# Reshaping a nanobody against a YqcC-like protein

The surface this nanobody covers is a patchwork of helices and loops, with hydrophobic side chains lying among polar ones and stretches of exposed backbone. It belongs to a YqcC-like domain-containing protein from an unclassified Cycloclasticus.

Target sequence: MKNKYHAVADVLLKLEMEMRANSLWTAITPSSVGLHSIQPFCVDTLFFHEWLQFIYIPQLKNIVEEGRQLPSSCDIVPMAEESFKLTNKRTDTILELLVECEQILMT

Starting nanobody: QVQLQESGGGLVQPGGSLRLSCAASGSIFSIYDNGWYRQAPGKQRELVAAINSRGGTNYADSVKGRFTISRDNAKNTVYLQMNSLKPEDTAVYYCTALDNFIPKTYWGQGTQVTVSS

Computed backbone of the complex, before any changes:
Amino acid sequence: MKNKYHAVADVLLKLEMEMRANSLWTAITPSSVGLHSIQPFCVDTLFFHEWLQFIYIPQLKNIVEEGRQLPSSCDIVPMAEESFKLTNKRTDTILELLVECEQILMT
Amino acid sequence: QVQLQESGGGLVQPGGSLRLSCAASGSIFSIYDNGWYRQAPGKQRELVAAINSRGGTNYADSVKGRFTISRDNAKNTVYLQMNSLKPEDTAVYYCTALDNFIPKTYWGQGTQVTVSS
Repeated sequence: MKNKYHAVADVLLKLEMEMRANSLWTAITPSSVGLHSIQPFCVDTLFFHEWLQFIYIPQLKNIVEEGRQLPSSCDIVPMAEESFKLTNKRTDTILELLVECEQILMT
Repeated sequence: QVQLQESGGGLVQPGGSLRLSCAASGSIFSIYDNGWYRQAPGKQRELVAAINSRGGTNYADSVKGRFTISRDNAKNTVYLQMNSLKPEDTAVYYCTALDNFIPKTYWGQGTQVTVSS
């Protein structure tokens, strides 16, 4: 039986794997300025998949690795839905994983 | 709701130092990305320094080498150490917190820093 931290870690691993499989994982790190936007989703500096790769996933991984308190709510799925409408890449499993992660965080 | 309160501002001579503090109340402080912005009269608000929840930092070119941002999760506080102050640093300084999960950006009320002889 996995605890909440293990469940989050598993979803994040699957999320990275799906993003890589669908060419939504870049080898090029955005600029330091881009990574430190204070706009939600770094909407002024990053594509949504870059925000997932460089902000969302690393932040949750770091919380899990350090055993810190996880966020108790998360509301990023509407933005994911809107952003994924703009690409011809396959994103349905990625979206399902984001919903799953949100559900885990809310338990 | 997150509430942010800046302190430590004041009047200082050129070449002097000040340390700004930003105390946070409310939700989970350790998940925030934090920053300091400043706004001089008649100018646009500009980023001074940022620190993400993992400790990564970014500085405006005009303050690199003189200012240091840091955070103390145990005290729910973000700091800006300002050394070698210049008249051009005169501004109201605002701290920020970004919750990436809501998501939402929170702002403090600001603290005045005046660098003058």

All structures and binding effects here are computed, judged from how a model rates each interface, and none is measured. Numbering runs sequentially along each chain, without an antibody scheme. Mutations are always in the nanobody, and each trial is built on and compared with the template, the best design so far.

## Trial 1: I28T/N52H

I28 in CDR1 rests on target Q69, while N52 in CDR2 grazes target H36. What do threonine and histidine do here?

Prediction: Binding weakens. H52 packs on target L35 and H36 and hydrogen-bonds to the L35 backbone, but T28 finds no steady partner. The CDR2 gain may not cover the CDR1 loss.

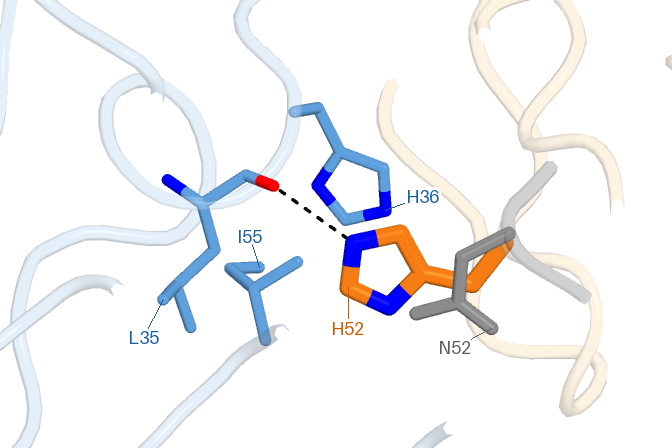
N52H beside target L35, H36 and I55, with the old side chain gray, the new one orange and target residues blue. Here and below, any dashes link polar atoms that lie close in one sampled model; a bond that most other predictions lack is treated as absent in the text.

## Trial 2: D33G/S53D/N58K

D33 in CDR1 lightly touches target Q59. In CDR2, S53 hydrogen-bonds to that glutamine, and N58 bonds to target S32 and packs on S32 and H36. What if the charges are rearranged?

Prediction: Affinity falls sharply, and the model cannot place the nanobody reliably. Charging two neutral hydrogen-bonding positions may be costly, as may a flexible glycine.

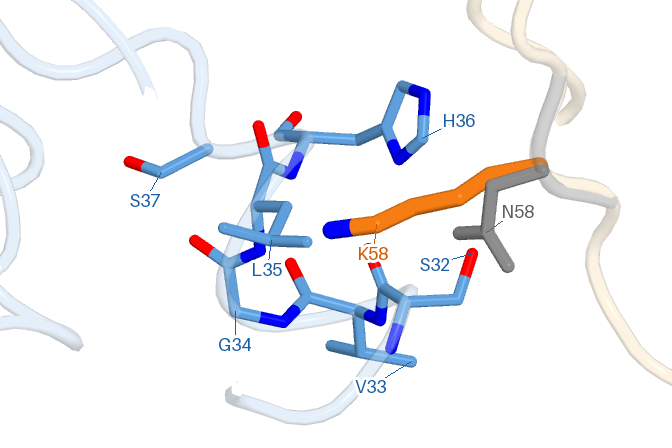
N58K, overlaid on the template's pose, near target S32, H36 and S37.

## Trial 3: I31T/N52D/N58S

I31 in CDR1 packs on target I63 and P71, and its backbone bonds to Q59. N52 and N58 both lie by target H36. How does this more polar set fare?

Prediction: Affinity drops. D52 and S58 hydrogen-bond to target H36, and D33 to Q59. However, T31 keeps only target I63, S30 loses its backbone bond to target R68, and R54 leaves target P58. The new bonds apparently do not repay these losses.

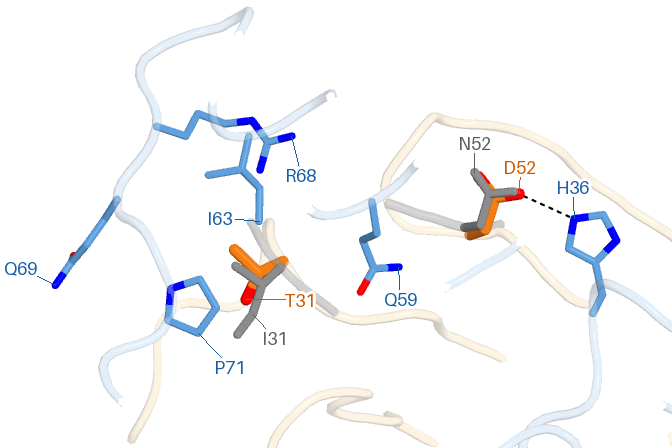
I31T and N52D with target H36, I63 and P71.

## Trial 4: L98Y/N100S/F101L

In CDR3, L98 packs on target I38 and N100 hydrogen-bonds to Q59. F101 nestles among target Y56, Q59, L60, P71 and C74, pairing backbones with D75. What happens when all three change?

Prediction: Binding is much weaker, with no dependable pose. Leucine may underfill the ring's pocket, serine may fall short of target Q59, or tyrosine may crowd I38.

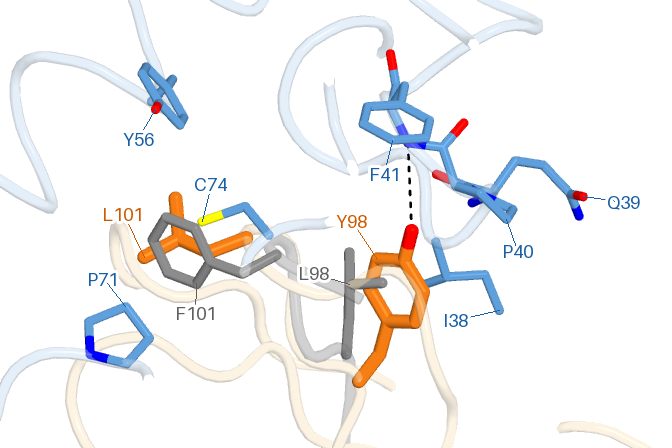
F101L and L98Y with target I38, Y56, P71 and C74.

## Trial 5: I102P/P103L

In CDR3, I102 skims target D75 and P103 lies against target P40 and F41. What comes of moving the proline one place earlier?

Prediction: Affinity falls steeply, and no clear binding arrangement emerges. Proline restricts the backbone, so moving it probably reshapes the loop that presents F101.

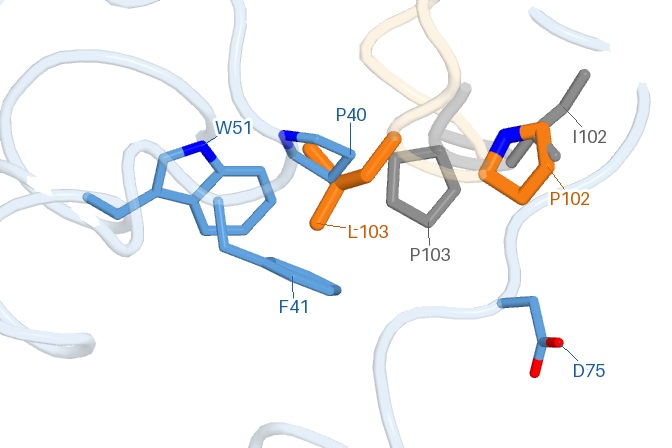
P103L and I102P, overlaid on the template's pose, near target P40, F41 and D75.

## Trial 6: S30N/L98Y

The backbone of S30 in CDR1 hydrogen-bonds to target R68, and L98 sits on target I38. What do larger side chains bring?

Prediction: The pair greatly weakens binding and leaves the pose uncertain. A backbone bond can often survive a side-chain swap, so suspicion leans toward the bulky tyrosine.

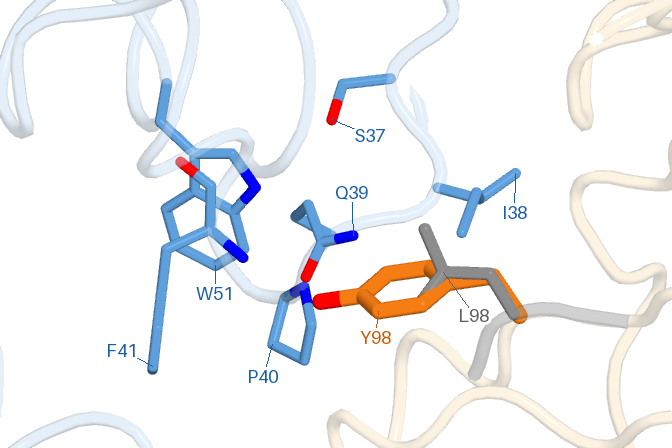
L98Y, overlaid on the template's pose, beside target I38, P40 and F41.

## Trial 7: L98F/P103Y

L98 and P103 cover the target's hydrophobic I38, P40 and F41. How do aromatic rings suit this patch?

Prediction: There is a large loss of affinity, with no trustworthy pose. Every variant with a ring at 98 has fared this way, suggesting limited room, although each carries other mutations too.

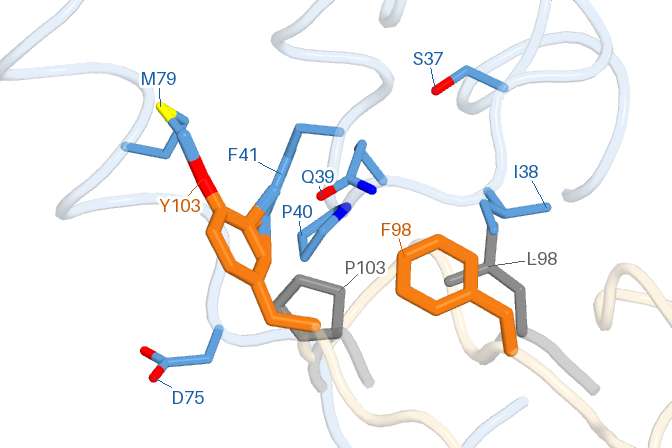
L98F and P103Y with target I38, P40 and F41.

## Trial 8: R54L/G56N/N58G

In CDR2, R54 packs on target P58 and N62, the G56 backbone bonds to target H36, and N58 engages target S32 and H36. What follows from recasting this loop?

Prediction: Affinity rises, and this design becomes the template. L54 packs on target P58, Q59 and N62, while N56 and G58 barely reach the target. D33 gains a hydrogen bond to target Q59, as I31 and F101 lose their contacts with it. Leucine may suit this helix face because it buries surface without burying charge, though the credit belongs to the set.

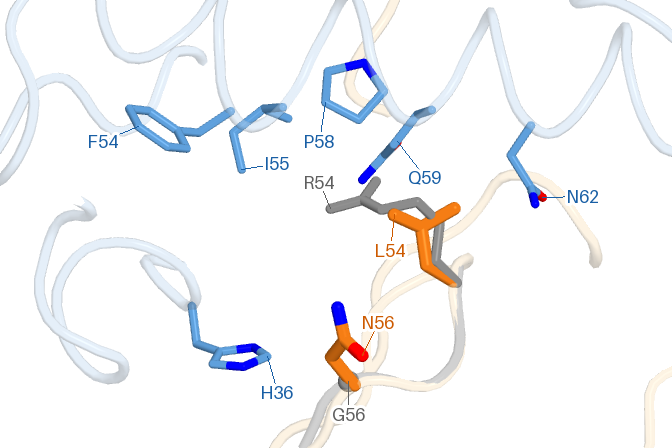
R54L and G56N with target H36, P58, Q59 and N62.

## Trial 9: G58N/F101R

G58 brushes target S32 and H36, and F101 occupies the pocket lined by target Y56, L60, P71 and C74. What if asparagine returns and arginine replaces the ring?

Prediction: Binding weakens greatly, and the model settles on no pose. Asparagine was compatible with the starting pose, so a charge in the hydrophobic pocket is the likelier cause.

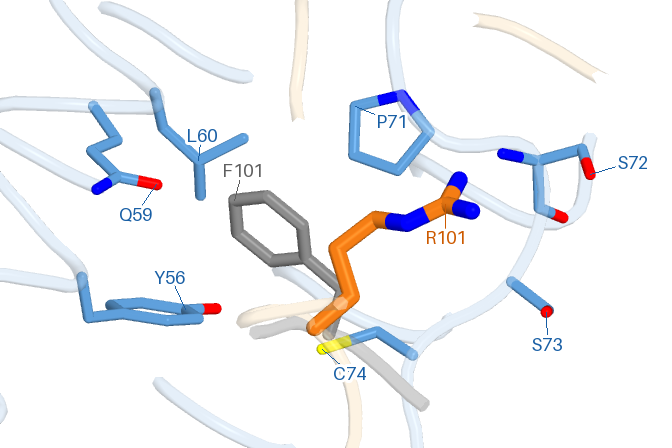
F101R, overlaid on the template's pose, among target Y56, L60, P71 and C74.

## Trial 10: I31V/F101Y

I31 and F101 both touch target P71, with F101 also filling the neighbouring pocket. How much do one carbon fewer and an added hydroxyl matter?

Prediction: Affinity declines sharply. V31 packs on target I63 instead of P71. Y101 keeps target Y56, L60 and P71 but loses C74 and the D75 backbone bond, and N100 slips off target I55. Together the changes seem to unseat CDR3.

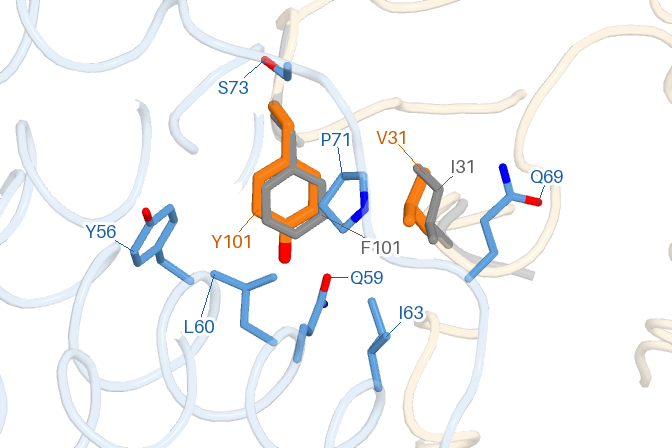
F101Y and I31V with target Y56, L60, I63 and P71.

## Trial 11: S30N/G58S/I102V

S30 hydrogen-bonds to target R68, G58 grazes target S32 and H36, and I102 grazes target D75. What do these modest swaps change?

Prediction: Affinity holds about level, and the template stays. N30 keeps the backbone bond to target R68, S58 bonds to target S32 and packs on H36, and V102 remains peripheral. L54 loses target Q59, so gains and losses may cancel. The tolerance of S30N here points further toward L98Y in trial 6.

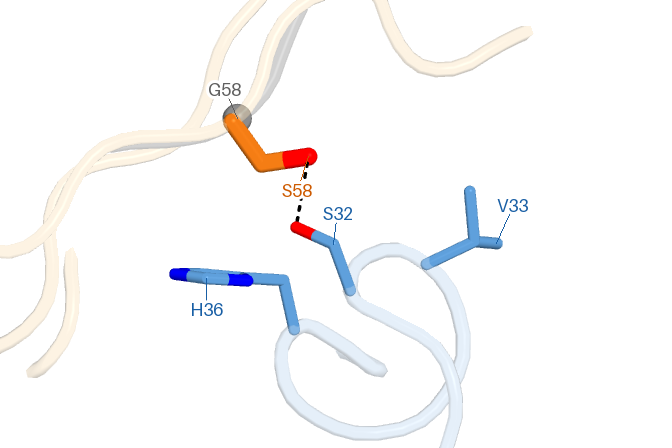
G58S beside target S32, V33 and H36.

## Trial 12: I28Q/I102L

I28 leans on target Q69, and I102 hardly meets target D75. What do glutamine and leucine offer?

Prediction: Binding strengthens, and both mutations enter the template. Q28 hydrogen-bonds to the backbone of target L70 and S72 and packs on P71, while L102 only skims target S73 and D75. Glutamine probably contributes more, since its long arm brings an amide to exposed backbone that isoleucine cannot hydrogen-bond with.

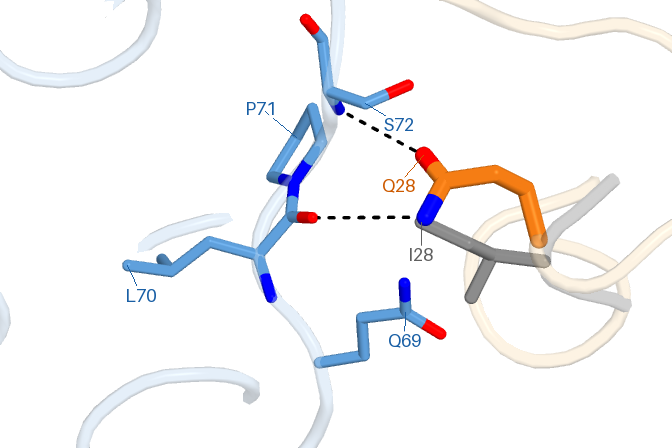
I28Q with target Q69, L70, P71 and S72.

## Trial 13: N52E/S53I

N52 lightly touches target H36 and Q59, and S53 sits just by target Q59 and R68. What if both grow?

Prediction: Affinity falls a long way. Yet E52 packs on target H36 and I53 on target Q59 and I63, with further contacts appearing at Q28, T96 and F101. These contacts do not explain the loss, though a partly buried glutamate could carry a cost.

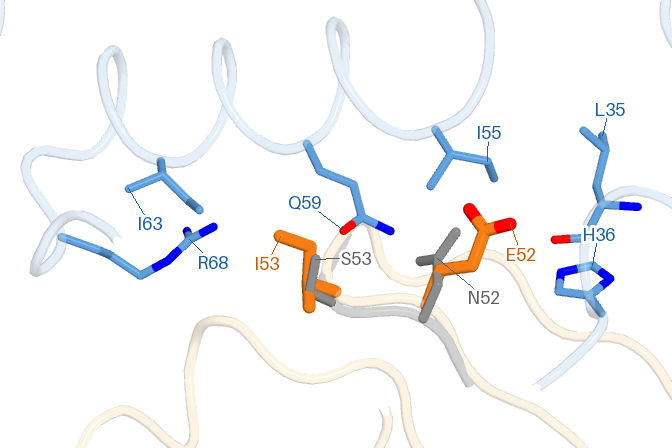
S53I and N52E with target H36, Q59 and I63.

## Trial 14: A50S/F101L

A50 in CDR2 packs on target H36, and F101 fills its pocket beside target Y56. How do serine and leucine compare?

Prediction: Binding is far weaker, without a credible pose. Both F101L variants end this way, suggesting that leucine cannot replace the broad ring, although it is never tried alone.

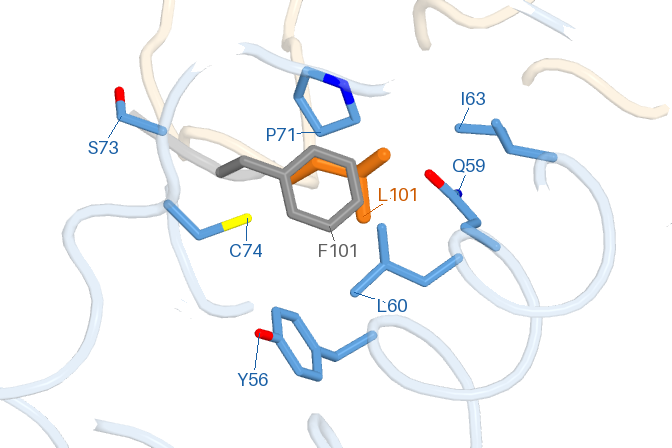
F101L among target Y56, L60, P71 and C74.

## Trial 15: Q28V/D33S

Q28 bonds to the backbone of target L70 and S72, and D33 to target Q59. What happens with shorter side chains?

Prediction: A large drop in affinity follows. V28 has no stable contact, and S33 only brushes target I38. I31, S53 and F101 pick up target Q59, but packing on target I63, I55 and I38 thins out. Losing the polar links from CDR1 probably loosens the wider fit.

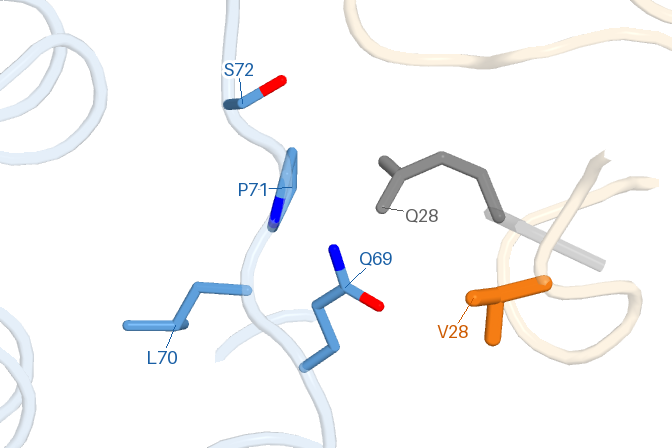
Q28V beside target L70, P71 and S72.

## Trial 16: N56S/F101Y

N56 barely meets target H36, while F101 holds the pocket and pairs backbones with target D75. How does tyrosine fare with this partner?

Prediction: Affinity is essentially unchanged, so the template is kept. Y101 preserves the pocket contacts and backbone pairing, the S56 backbone bonds to target H36, and N100 loses target I55. Tyrosine can therefore fit, and the loss in trial 10 may reflect I31V or the different background.

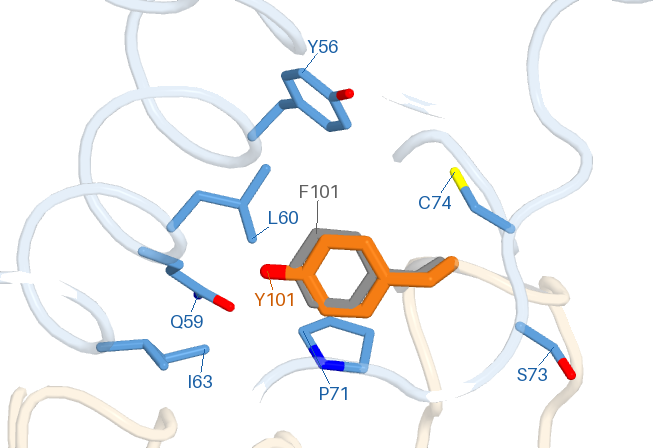
F101Y among target Y56, L60, P71 and C74.

## Trial 17: Q28I/F101E/T105V

Q28 grips the target's L70 to S72 backbone, and F101 sits in its pocket. T105 in CDR3 packs on target I38 and bonds to its backbone. What results from changing their polarity?

Prediction: Affinity plunges, and the nanobody adopts a different pose. I28 has no lasting contact, E101 only grazes target Q59 and I63, and V105 pairs backbones with target C74 and packs on M79. A carboxylate is probably unwelcome in the pocket, and neither new aliphatic side chain can hydrogen-bond.

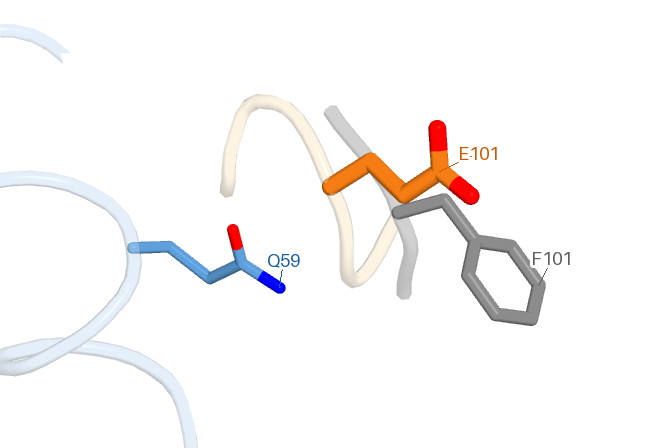
F101E near target Q59, with the previous nanobody overlaid on the new pose.

## Trial 18: Q28I/F101E

Q28 bonds to target L70 and S72, and F101 packs on target Y56, L60, P71 and C74. What do these swaps do with T105 left intact?

Prediction: Binding again weakens greatly, this time with no reliable pose, so the pair is damaging even without T105V. Earlier templates tolerate I28, making glutamate the stronger suspect.

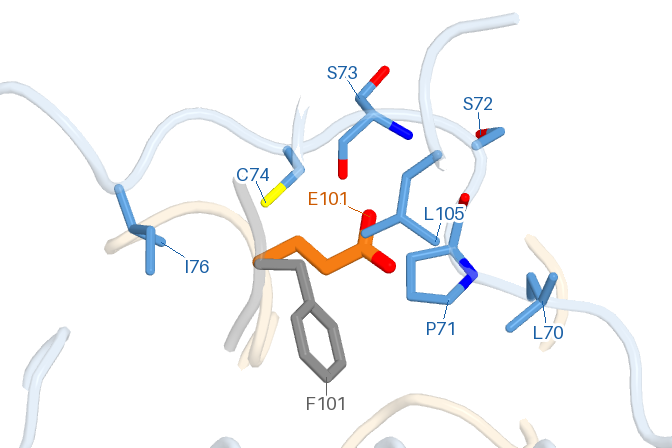
F101E, overlaid on the template's pose, near target P71, C74 and I76.

## The resulting design

The best design is that of trial 12, carrying I28Q/R54L/G56N/N58G/I102L. Its modelled interface is confident, and its predicted affinity is far above that of the starting nanobody.

Final sequence: QVQLQESGGGLVQPGGSLRLSCAASGSQFSIYDNGWYRQAPGKQRELVAAINSLGNTGYADSVKGRFTISRDNAKNTVYLQMNSLKPEDTAVYYCTALDNFLPKTYWGQGTQVTVSS

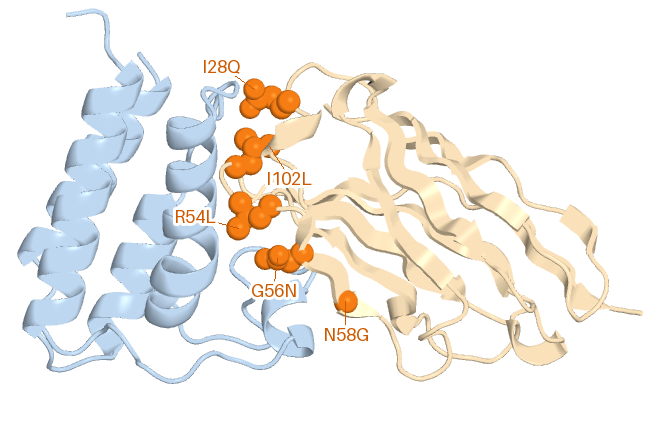
The whole final complex, with the target pale blue, the nanobody pale orange and side chains that differ from the start as orange spheres.

## What this target wants

The predictions favor an aromatic ring at nanobody position 101, seated among target Y56, L60, P71 and C74, with its backbone paired to D75. Phenylalanine serves, and tyrosine can in the right setting. Variants with leucine or a charge there all score much worse.

In CDR1, they favor glutamine at 28 to reach the backbone of target L70 and S72, and isoleucine at 31 against target I63 and P71. D33 and N100 supply polar partners for target Q59, with a hydrophobic L54 packing alongside.

The target's I38, P40 and F41 patch is best covered by the compact L98, P103 and T105, supported by framework Y37 and W107. Positions 30, 56, 58 and 102 accept some modest swaps. The predictions argue against rings at 98, displacing the proline at 103, and enlarging 52 and 53 together merely to add contacts. Because mutations always come in groups, each of these single-position preferences remains an inference.